A cysteine on the face of a helix lay at the heart of this binding site, with an aspartate about one turn before it, a glutamate about one turn after, and a tryptophan next door. The target was a cyclic-phosphate processing receiver domain-containing protein from Rikenellaceae, and the binder was a 118-residue nanobody. All the structures and binding effects described here were computed by a predictive model, and none was measured in a laboratory.

Target sequence: MKTYKVLLDDYRNPEDVYYLTHDEVYLEQGWLVVRSFEELTANISGYYHRGAFPYLVSFDSAISTMHLSRDSGSVETFVEKTAVDCACWLAEYVAKYALELPEVRVHSSDDEAAKSILKVFDAFKEKK

Starting nanobody: QVQLVESGGGLVQPGGSLRLSCVDSRSLLSKSRTNWYRQAPGKERELVAALSLFGIEIYADSVKGRFTISRDNAKNTVYLQMRDLKPEDTAVYYCNLFNYLSDELGPWGQGTQVTVSS

The predicted pose of the binder on its target:
């Protein structure tokens, strides 16, 4: 299976993240940049159906989007989705298709959201 | 079909506490993001708290430090423990499930009324 790296960030590119982190991985080629939960899910699932899956996903902890979701009634409700929801989606996708979990990083400063993202993947690994 | 029943609402004075319960007869709470929403008269339904599939807690800024979401899988119940209640917390409270892969909310229940009045 062909492989690549994903940067989830609502405004930065990999070179901007290098400036912030000084981690040389962000200077490498092969980054796909996604700006939202919807871009993440559409691109990763789309590339998987074309025979590619990421080996590294780097999360910004400050992702937050509002999206229309249809409930079972006629009332539509916006669902706020965060970087934690992105992490949960990835874990569920990996489990559904029996894939290898990508290496996960958080390229934001150490805060509660960053810790929450990492805990998703720690909990996922323990369920295996 | 998921069937969720909210309970535990009531009338309470400012500064008081209530614990809301959301019971799922089909044991699907541990397989979904579980949300508590609230809706005050004349306002849109808003997210108050969520518990991710992997146990990560998410709170609206207006309730952080006052509300705690938790789950008891043995009882198929999610709780919303509310402390230091304020008049602006007055609303009907609903629990609901969100499926990550289908990007869908499940059905709404009748909700439970919380009234904070001096």
């Amino acid at each position: 299976m062909k492989t690549y790296k994903v940067l989830l960030d609502d405004y930065r590119n990999p070179e901007d993240v290098y400036y912030l982190t000084h981690d040389e991985v962000y200077l490498e080629q092969g980054w796909l940049v996604v700006r939202s939960f919807e871009e993440l899910t559409a691109n990763i699932s789309g590339y998987y159906h074309r025979g590619a899956f990421p080996y590294l996903v780097s999360f910004d902890s400050a992702i937050s989007t509002m999206h229309l979701s249809r409930d079972s009634g006629s009332v539509e409700t916006f669902v706020e989705k965060t970087a934690v929801d992105c992490a949960c989606w990835l874990a569920e996708y990996v489990a559904k298709y029996a894939l290898e979990l990508p290496e996960v990083r958080v390229h934001s400063s150490d805060d509660e959201a960053a810790k929450s993202i990492l805990k998703v993947f720690d909990a996922f690994k323990e369920k295996k | 079909q998921v069937q969720l029943v909210e309970s535990g609402g009531g009338l309470v004075q400012p500064g008081g506490s209530l614990r809301l319960s959301c019971v799922d007869s089909r044991s699907l709470l541990s397989k979904s993001r579980t949300n508590w929403y609230r809706q005050a008269p004349g306002k849109e339904r808003e997210l108050v708290a969520a518990l991710s599939l992997f146990g990560i807690e998410i709170y609206a800024d207006s309730v952080k430090g006052r509300f705690t979401i938790s789950r008891d899988n043995a009882k198929n119940t999610v709780y919303l423990q509310m402390r230091d209640l304020k008049p602006e917390d007055t609303a009907v409270y609903y629990c609901n499930l969100f499926n990550y892969l289908s990007d869908e909310l499940g059905p709404w229940g009748q909700g439970t009324q919380v009234t904070v009045s001096s």

Residues are numbered sequentially along each chain, without an antibody numbering scheme. In the starting model, the nanobody's CDR2 placed F54 between the target's C88 and A91 and a later helix bearing V120, A123, F124 and K127. From CDR3, Y100 lay against target F37, D85, C88 and W89, while F98 and L105 met the target loop running from T77 to K81. Binder R33 and D103 formed salt bridges with target D85 and K81, respectively.

Each variant was built from the best design so far, called the incumbent, and compared with it. All mutations were in the nanobody.

## Variant 1: S52N+F54Y

Our calculations indicated that S52N+F54Y favored complex formation with the target. In CDR2, S52 had only grazed target V84 and C88, whereas N52 rested against C88, as did the neighboring L53. Y54 kept the old ring's contacts with target C88, A91, V120, A123 and F124, gave up K127, and gained both packing and a hydrogen bond with E92.

Tyrosine plausibly suited a hydrophobic patch with an acidic rim, since its ring could cover the patch while its hydroxyl reached the carboxylate. The two mutations could not be credited separately, and both were carried forward.

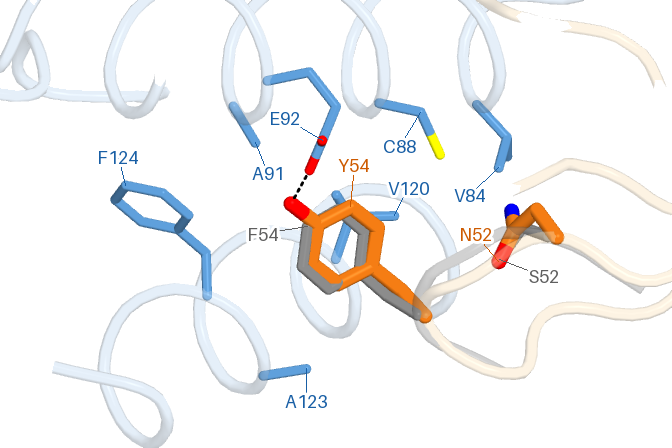
F54Y and S52N are shown with target V84, C88, A91, E92, V120, A123 and F124, with old side chains in gray, new ones in orange and target residues in blue. Only one of the repeated predictions is pictured each time, with dashes for its possible hydrogen bonds; the discussion ignores those that don't recur across predictions.

## Variant 2: I56L+Y100F+L105P

The I56L+Y100F+L105P variant's predicted engagement with the target faded sharply. No reliable binding pose emerged, so only the old contacts could be read. I56 had touched target V84, S116 and K119, L105 had covered T77 and V79, and Y100 had hydrogen-bonded to D85. Phenylalanine lacks the hydroxyl for that bond, and proline restricts the backbone, so either could have contributed, as could the altered branching at 56. The incumbent stayed.

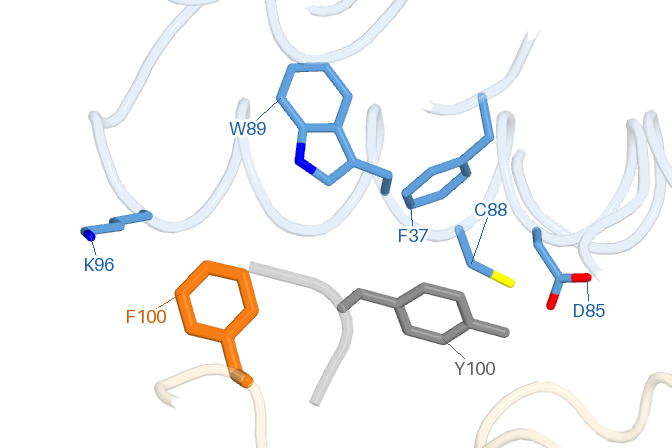
Y100F is overlaid on the incumbent's pose, near target F37, D85, C88, W89 and K96.

## Variant 3: Y100D+L101A

In the Y100D+L101A variant, predicted recognition of the target was far poorer than in the incumbent. The model could not place the nanobody with confidence. These adjacent CDR3 residues had covered a long stretch of target helix, Y100 from D85 to W89 and L101 across E92, Y93 and K96. Shortening both probably removed much of that cover, and aspartate would have brought a negative charge near target D85. Neither mutation was kept.

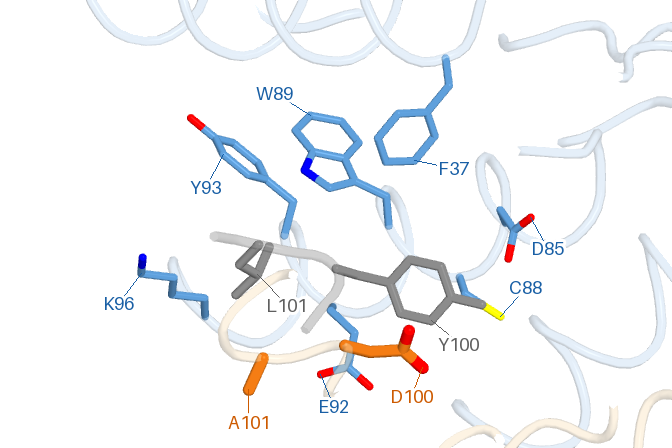
Y100D and L101A are shown with target F37, D85, C88, W89, E92, Y93 and K96.

## Variant 4: I56V+E104R

According to our calculations, I56V+E104R favored formation of the complex. Although valine is one carbon smaller, V56 met the same target residues as I56 had: V84, S116 and K119. Nearby, binder Y54 regained target K127, and the backbone of G55 formed a hydrogen bond with K119, suggesting that CDR2 had settled more closely.

Position 104 in CDR3 made no lasting contact as either glutamate or arginine, although the charge reversal could have acted at a distance. The pair became part of the new incumbent.

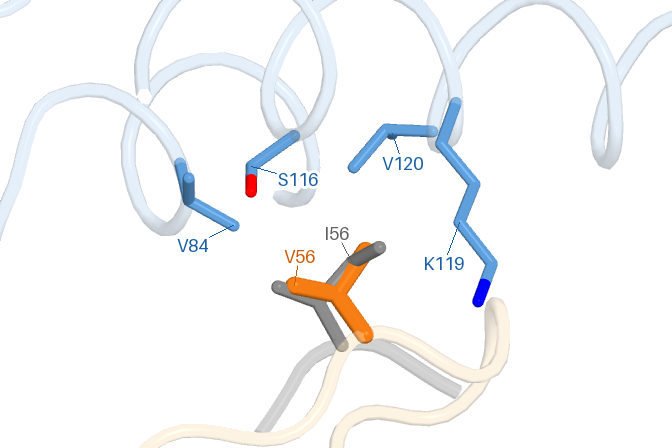
I56V is shown with target V84, S116, K119 and V120.

## Variant 5: L53M+F98I

With L53M+F98I, modelled engagement with the target weakened. M53 touched target C88 and E92, just as leucine had. F98 had spanned target V79 and K81, but I98 reached only V79, perhaps because a compact, branched side chain could not replace a broad ring.

Elsewhere, binder W108 lost its packing on target T77, while D103 gained a hydrogen bond to H67 and moved away from the like-charged E38. Those apparently helpful changes did not rescue the variant, and it was dropped.

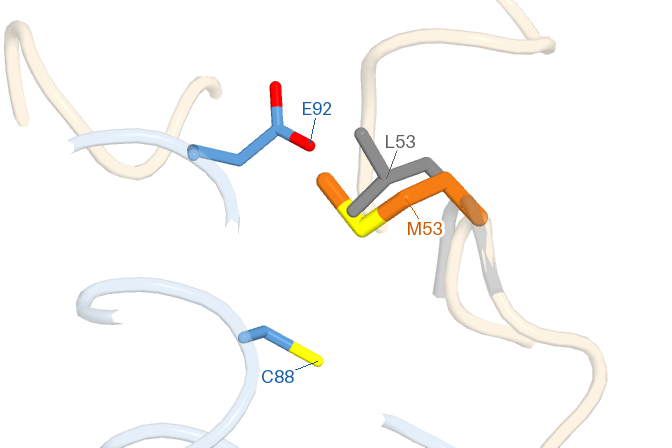
L53M is shown beside target C88 and E92.

## Variant 6: Y54G+Y100D

For Y54G+Y100D, computed recognition of the target fell far below that of the incumbent. No dependable pose was found. Glycine left no side chain to fill the space Y54 had occupied between the target helices, and aspartate replaced the ring that had lain against target F37, C88 and W89. Losing both aromatic residues probably stripped out the core of the interface, though their separate costs remained unknown. The incumbent stood.

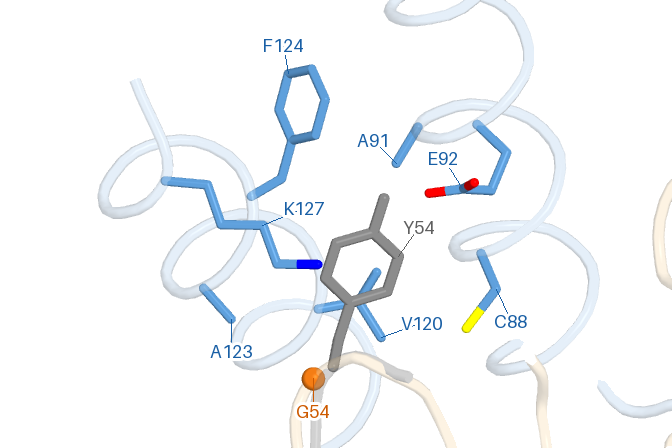
Y54G is overlaid on the incumbent's pose, among target C88, A91, E92, V120, A123, F124 and K127.

## Variant 7: L53P+L105V

Our calculations indicated that L53P+L105V was roughly neutral toward complex formation. P53 gave up leucine's packing on target C88 and E92, and a backbone hydrogen bond to K127 appeared. In CDR3, L105 had rested on target V79, whereas V105 met S69. Either these exchanges balanced or the contacts involved were of modest value. With no clear gain, the incumbent was retained.

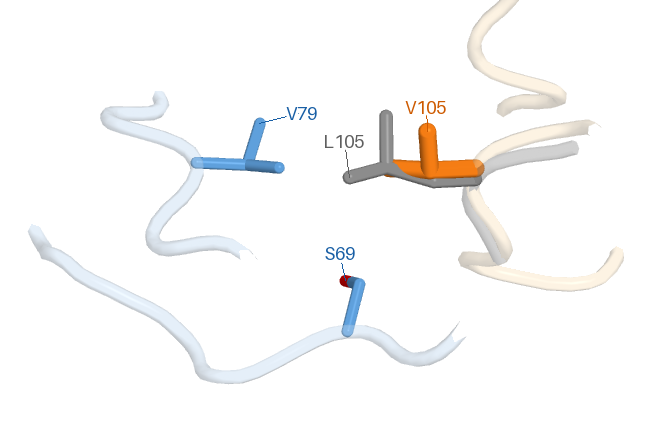
L105V is shown with target S69 and V79.

## Variant 8: S32G+L105V

The S32G+L105V variant's engagement with the target likely remained steady, according to the model. Position 32 in CDR1 had no consistent target contact before or after. V105 traded leucine's packing on target V79 for glancing contacts with R70, D71, T77 and V79, while framework residue W108 gained a hydrogen bond to T77. Valine had now been tolerated alongside different partner mutations, suggesting some latitude at 105. Neither mutation was carried forward.

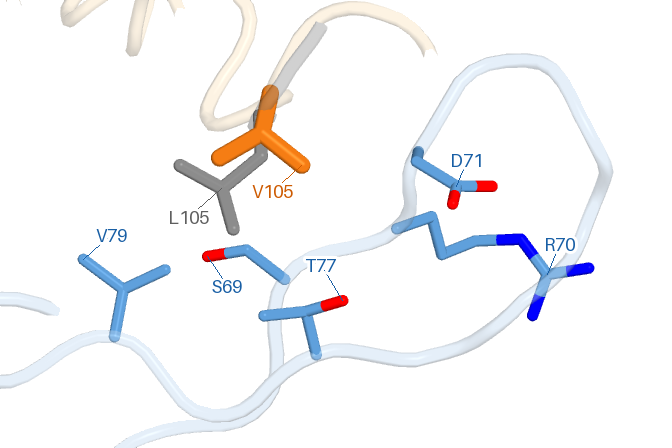
L105V is shown with target S69, R70, D71, T77 and V79.

## Variant 9: Y54F+L105S

In the Y54F+L105S variant, recognition of the target was predicted to be much poorer than in the incumbent. F54 still covered target C88, A91, V120, A123 and F124, but it lost K127 and all contact with E92, including the hydrogen bond. The small, polar S105 let go of target V79 and found no stable replacement. Binder F98 picked up target F37, evidently too little to offset what may have been losses at both mutated positions. The variant was discarded.

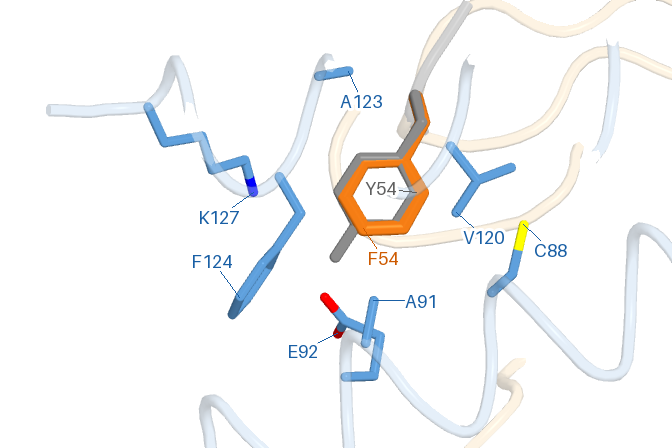
Y54F is shown with target C88, A91, E92, V120, A123, F124 and K127.

## Variant 10: L53P+I58S+G106T

The calculations indicated that L53P+I58S+G106T favored complex formation. P53 only brushed target C88 and K127, where leucine had packed against C88 and E92. Neither position 58 nor 106 held a steady target contact, before or after mutation.

The contacts did not explain the improvement. A change in loop shape or flexibility was possible, but L53P had also appeared in the neutral variant 7 and could not simply be given the credit. All three mutations entered the incumbent.

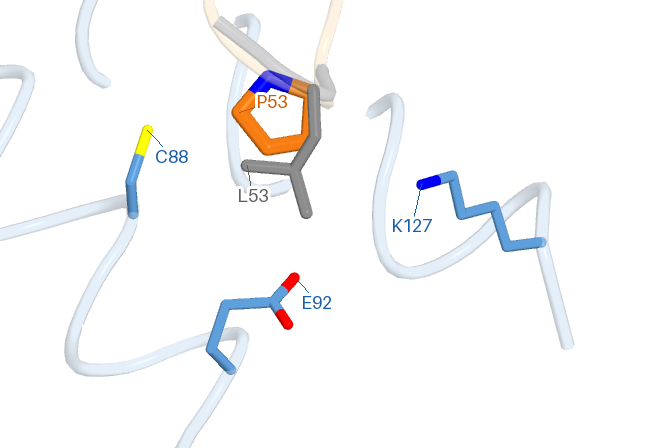
L53P is shown with target C88, E92 and K127.

## Variant 11: Y54F+F98I

Predicted engagement with the target declined in the Y54F+F98I variant. F54 preserved the hydrophobic contacts and packed against target E92, but could not hydrogen-bond to it. I98 barely reached target V79 and K81, against which F98 had lain firmly. Each mutation had already appeared in another losing variant, which was consistent with a preference for the hydroxyl at 54 and the ring at 98, without isolating either. The incumbent was unchanged.

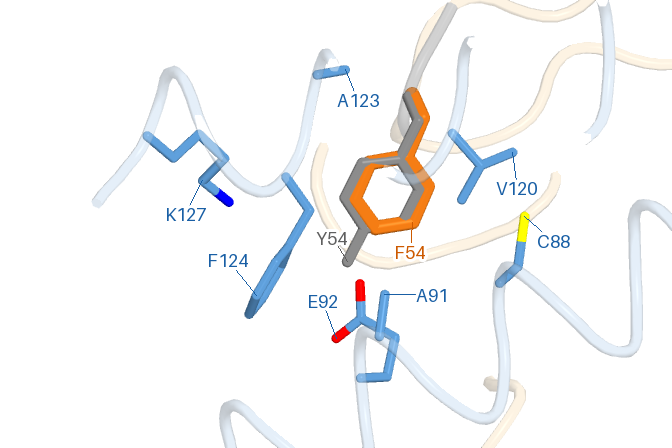
Y54F is shown among target C88, A91, E92, V120, A123, F124 and K127.

## Variant 12: K31Y+N52P+Y100L

With K31Y+N52P+Y100L, modelled recognition of the target was far worse than in the incumbent. Y31 in CDR1 only skimmed target E92, as lysine had, and P52 touched V84 in place of C88. L100 retained target F37, D85 and C88 but lost W89 and the hydrogen bond to D85.

The damage extended through CDR2, where Y54 lost its hydrogen bond to target E92, G55 lost its bond to K119, and V56 left V84. Proline at 52 may have distorted this loop. New packing by binder R33, P53 and Y54 did not compensate, and the variant was set aside.

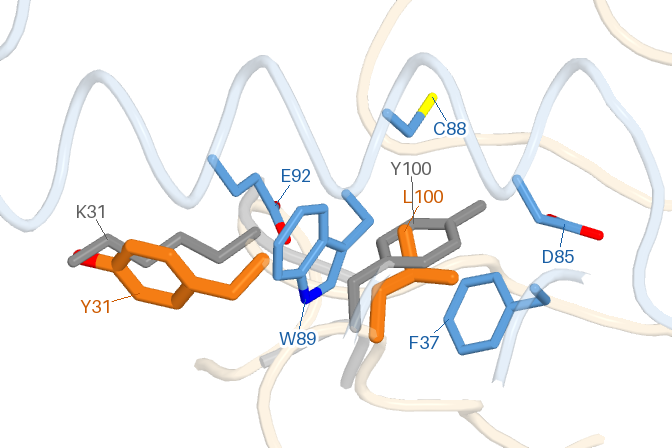
Y100L and K31Y are shown with target F37, D85, C88, W89 and E92.

## Variant 13: S58K+N99D+R104E

By our calculations, S58K+N99D+R104E made little difference to complex formation. K58 formed a salt bridge with target E80, where serine had made no lasting contact. Position 99 remained out of steady contact, E104 came within light touch of target R70, and binder F98 lost V79. The new bridge may have been offset by the other changes, or been worth little, as is common when charges pair near water. The incumbent remained.

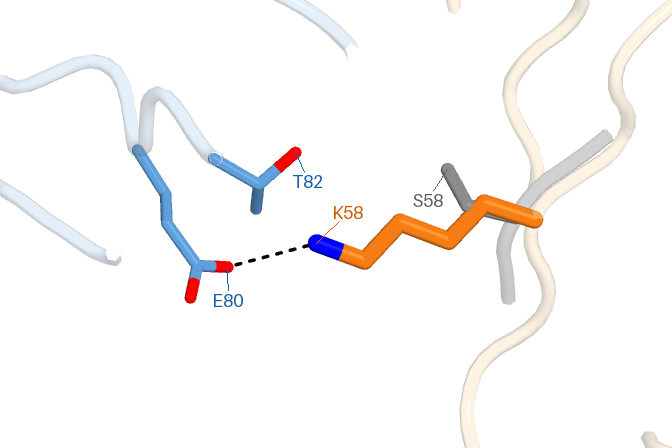
S58K is shown with target E80 and T82.

## Variant 14: Y54L+Y100M

The Y54L+Y100M variant's engagement with the target was predicted to drop steeply. The model gave no trustworthy pose. Leucine and methionine are both hydrophobic, but neither offers a flat ring or a hydroxyl to bond with target E92 or D85, as the tyrosines had. Hydrophobic character alone was apparently insufficient in at least one of these positions, and the variant was rejected.

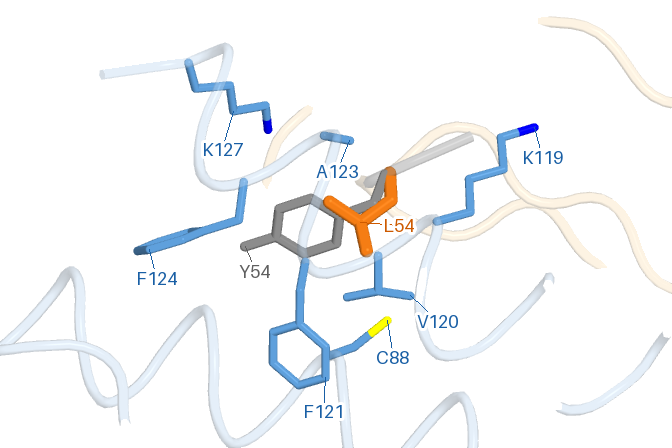
Y54L is overlaid on the incumbent's pose, near target C88, K119, V120, F121, A123, F124 and K127.

## Variant 15: K31L+Y54D+L105F

In the K31L+Y54D+L105F variant, computed recognition of the target was much weaker than in the incumbent. No convincing pose was obtained. K31 had only grazed target E92, and L105 had rested on T77 and V79, where a larger ring might have fitted poorly. Y54D was the most suspect mutation chemically, because it put a short acid where a ring had covered a hydrophobic patch beside target E92. None of the three was kept.

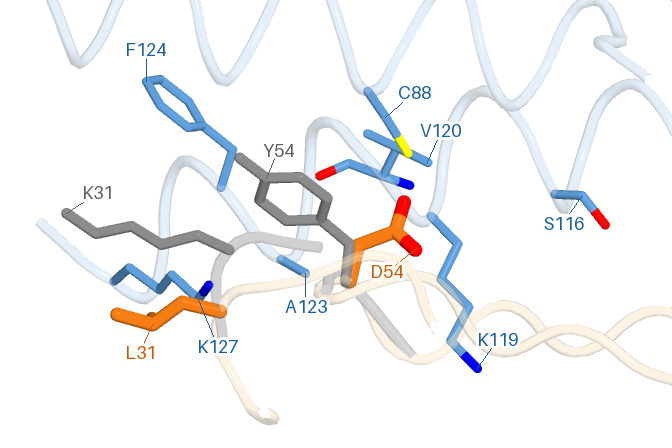
Y54D and K31L are overlaid on the incumbent's pose, with target C88, S116, K119, V120, A123, F124 and K127.

## What the target wanted

The best design was variant 10, which carried S52N+L53P+F54Y+I56V+I58S+E104R+G106T relative to the start. Its interface was modelled with confidence, and it was predicted to bind far better than the starting nanobody.

Final nanobody: QVQLVESGGGLVQPGGSLRLSCVDSRSLLSKSRTNWYRQAPGKERELVAALNPYGVESYADSVKGRFTISRDNAKNTVYLQMRDLKPEDTAVYYCNLFNYLSDRLTPWGQGTQVTVSS

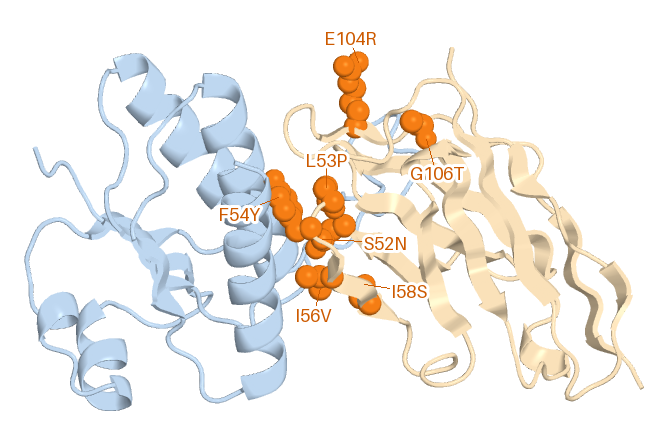
The whole final complex is shown with the target in pale blue, the binder in pale orange and the side chains that differ from the start as orange spheres.

Above all, the predictions favored a tyrosine at each of binder positions 54 and 100, both touching target C88. Y54 covered A91, V120, A123 and F124 and hydrogen-bonded to E92, while Y100 covered F37 and W89 and hydrogen-bonded to D85. Every variant that replaced either tyrosine fared worse, although always in the company of other mutations.

Around that core, the favored design placed a compact hydrophobic residue at 56 against target V84, S116 and K119, and a leucine at 101 along W89, E92, Y93 and K96. The target's T77–K81 loop appeared to prefer an aromatic ring at binder position 98 and an aliphatic residue, leucine or valine, at 105, with W108 alongside. The salt bridges from binder R33 to target D85 and from D103 to K81 were present at both start and finish, but were never tested by mutation.

Binder positions 53, 58 and 104 seemed more permissive. The predictions argued against small, acidic or merely hydrophobic substitutes for the tyrosines and, less certainly, against proline at 52, isoleucine at 98, alanine at 101, and serine, proline or phenylalanine at 105.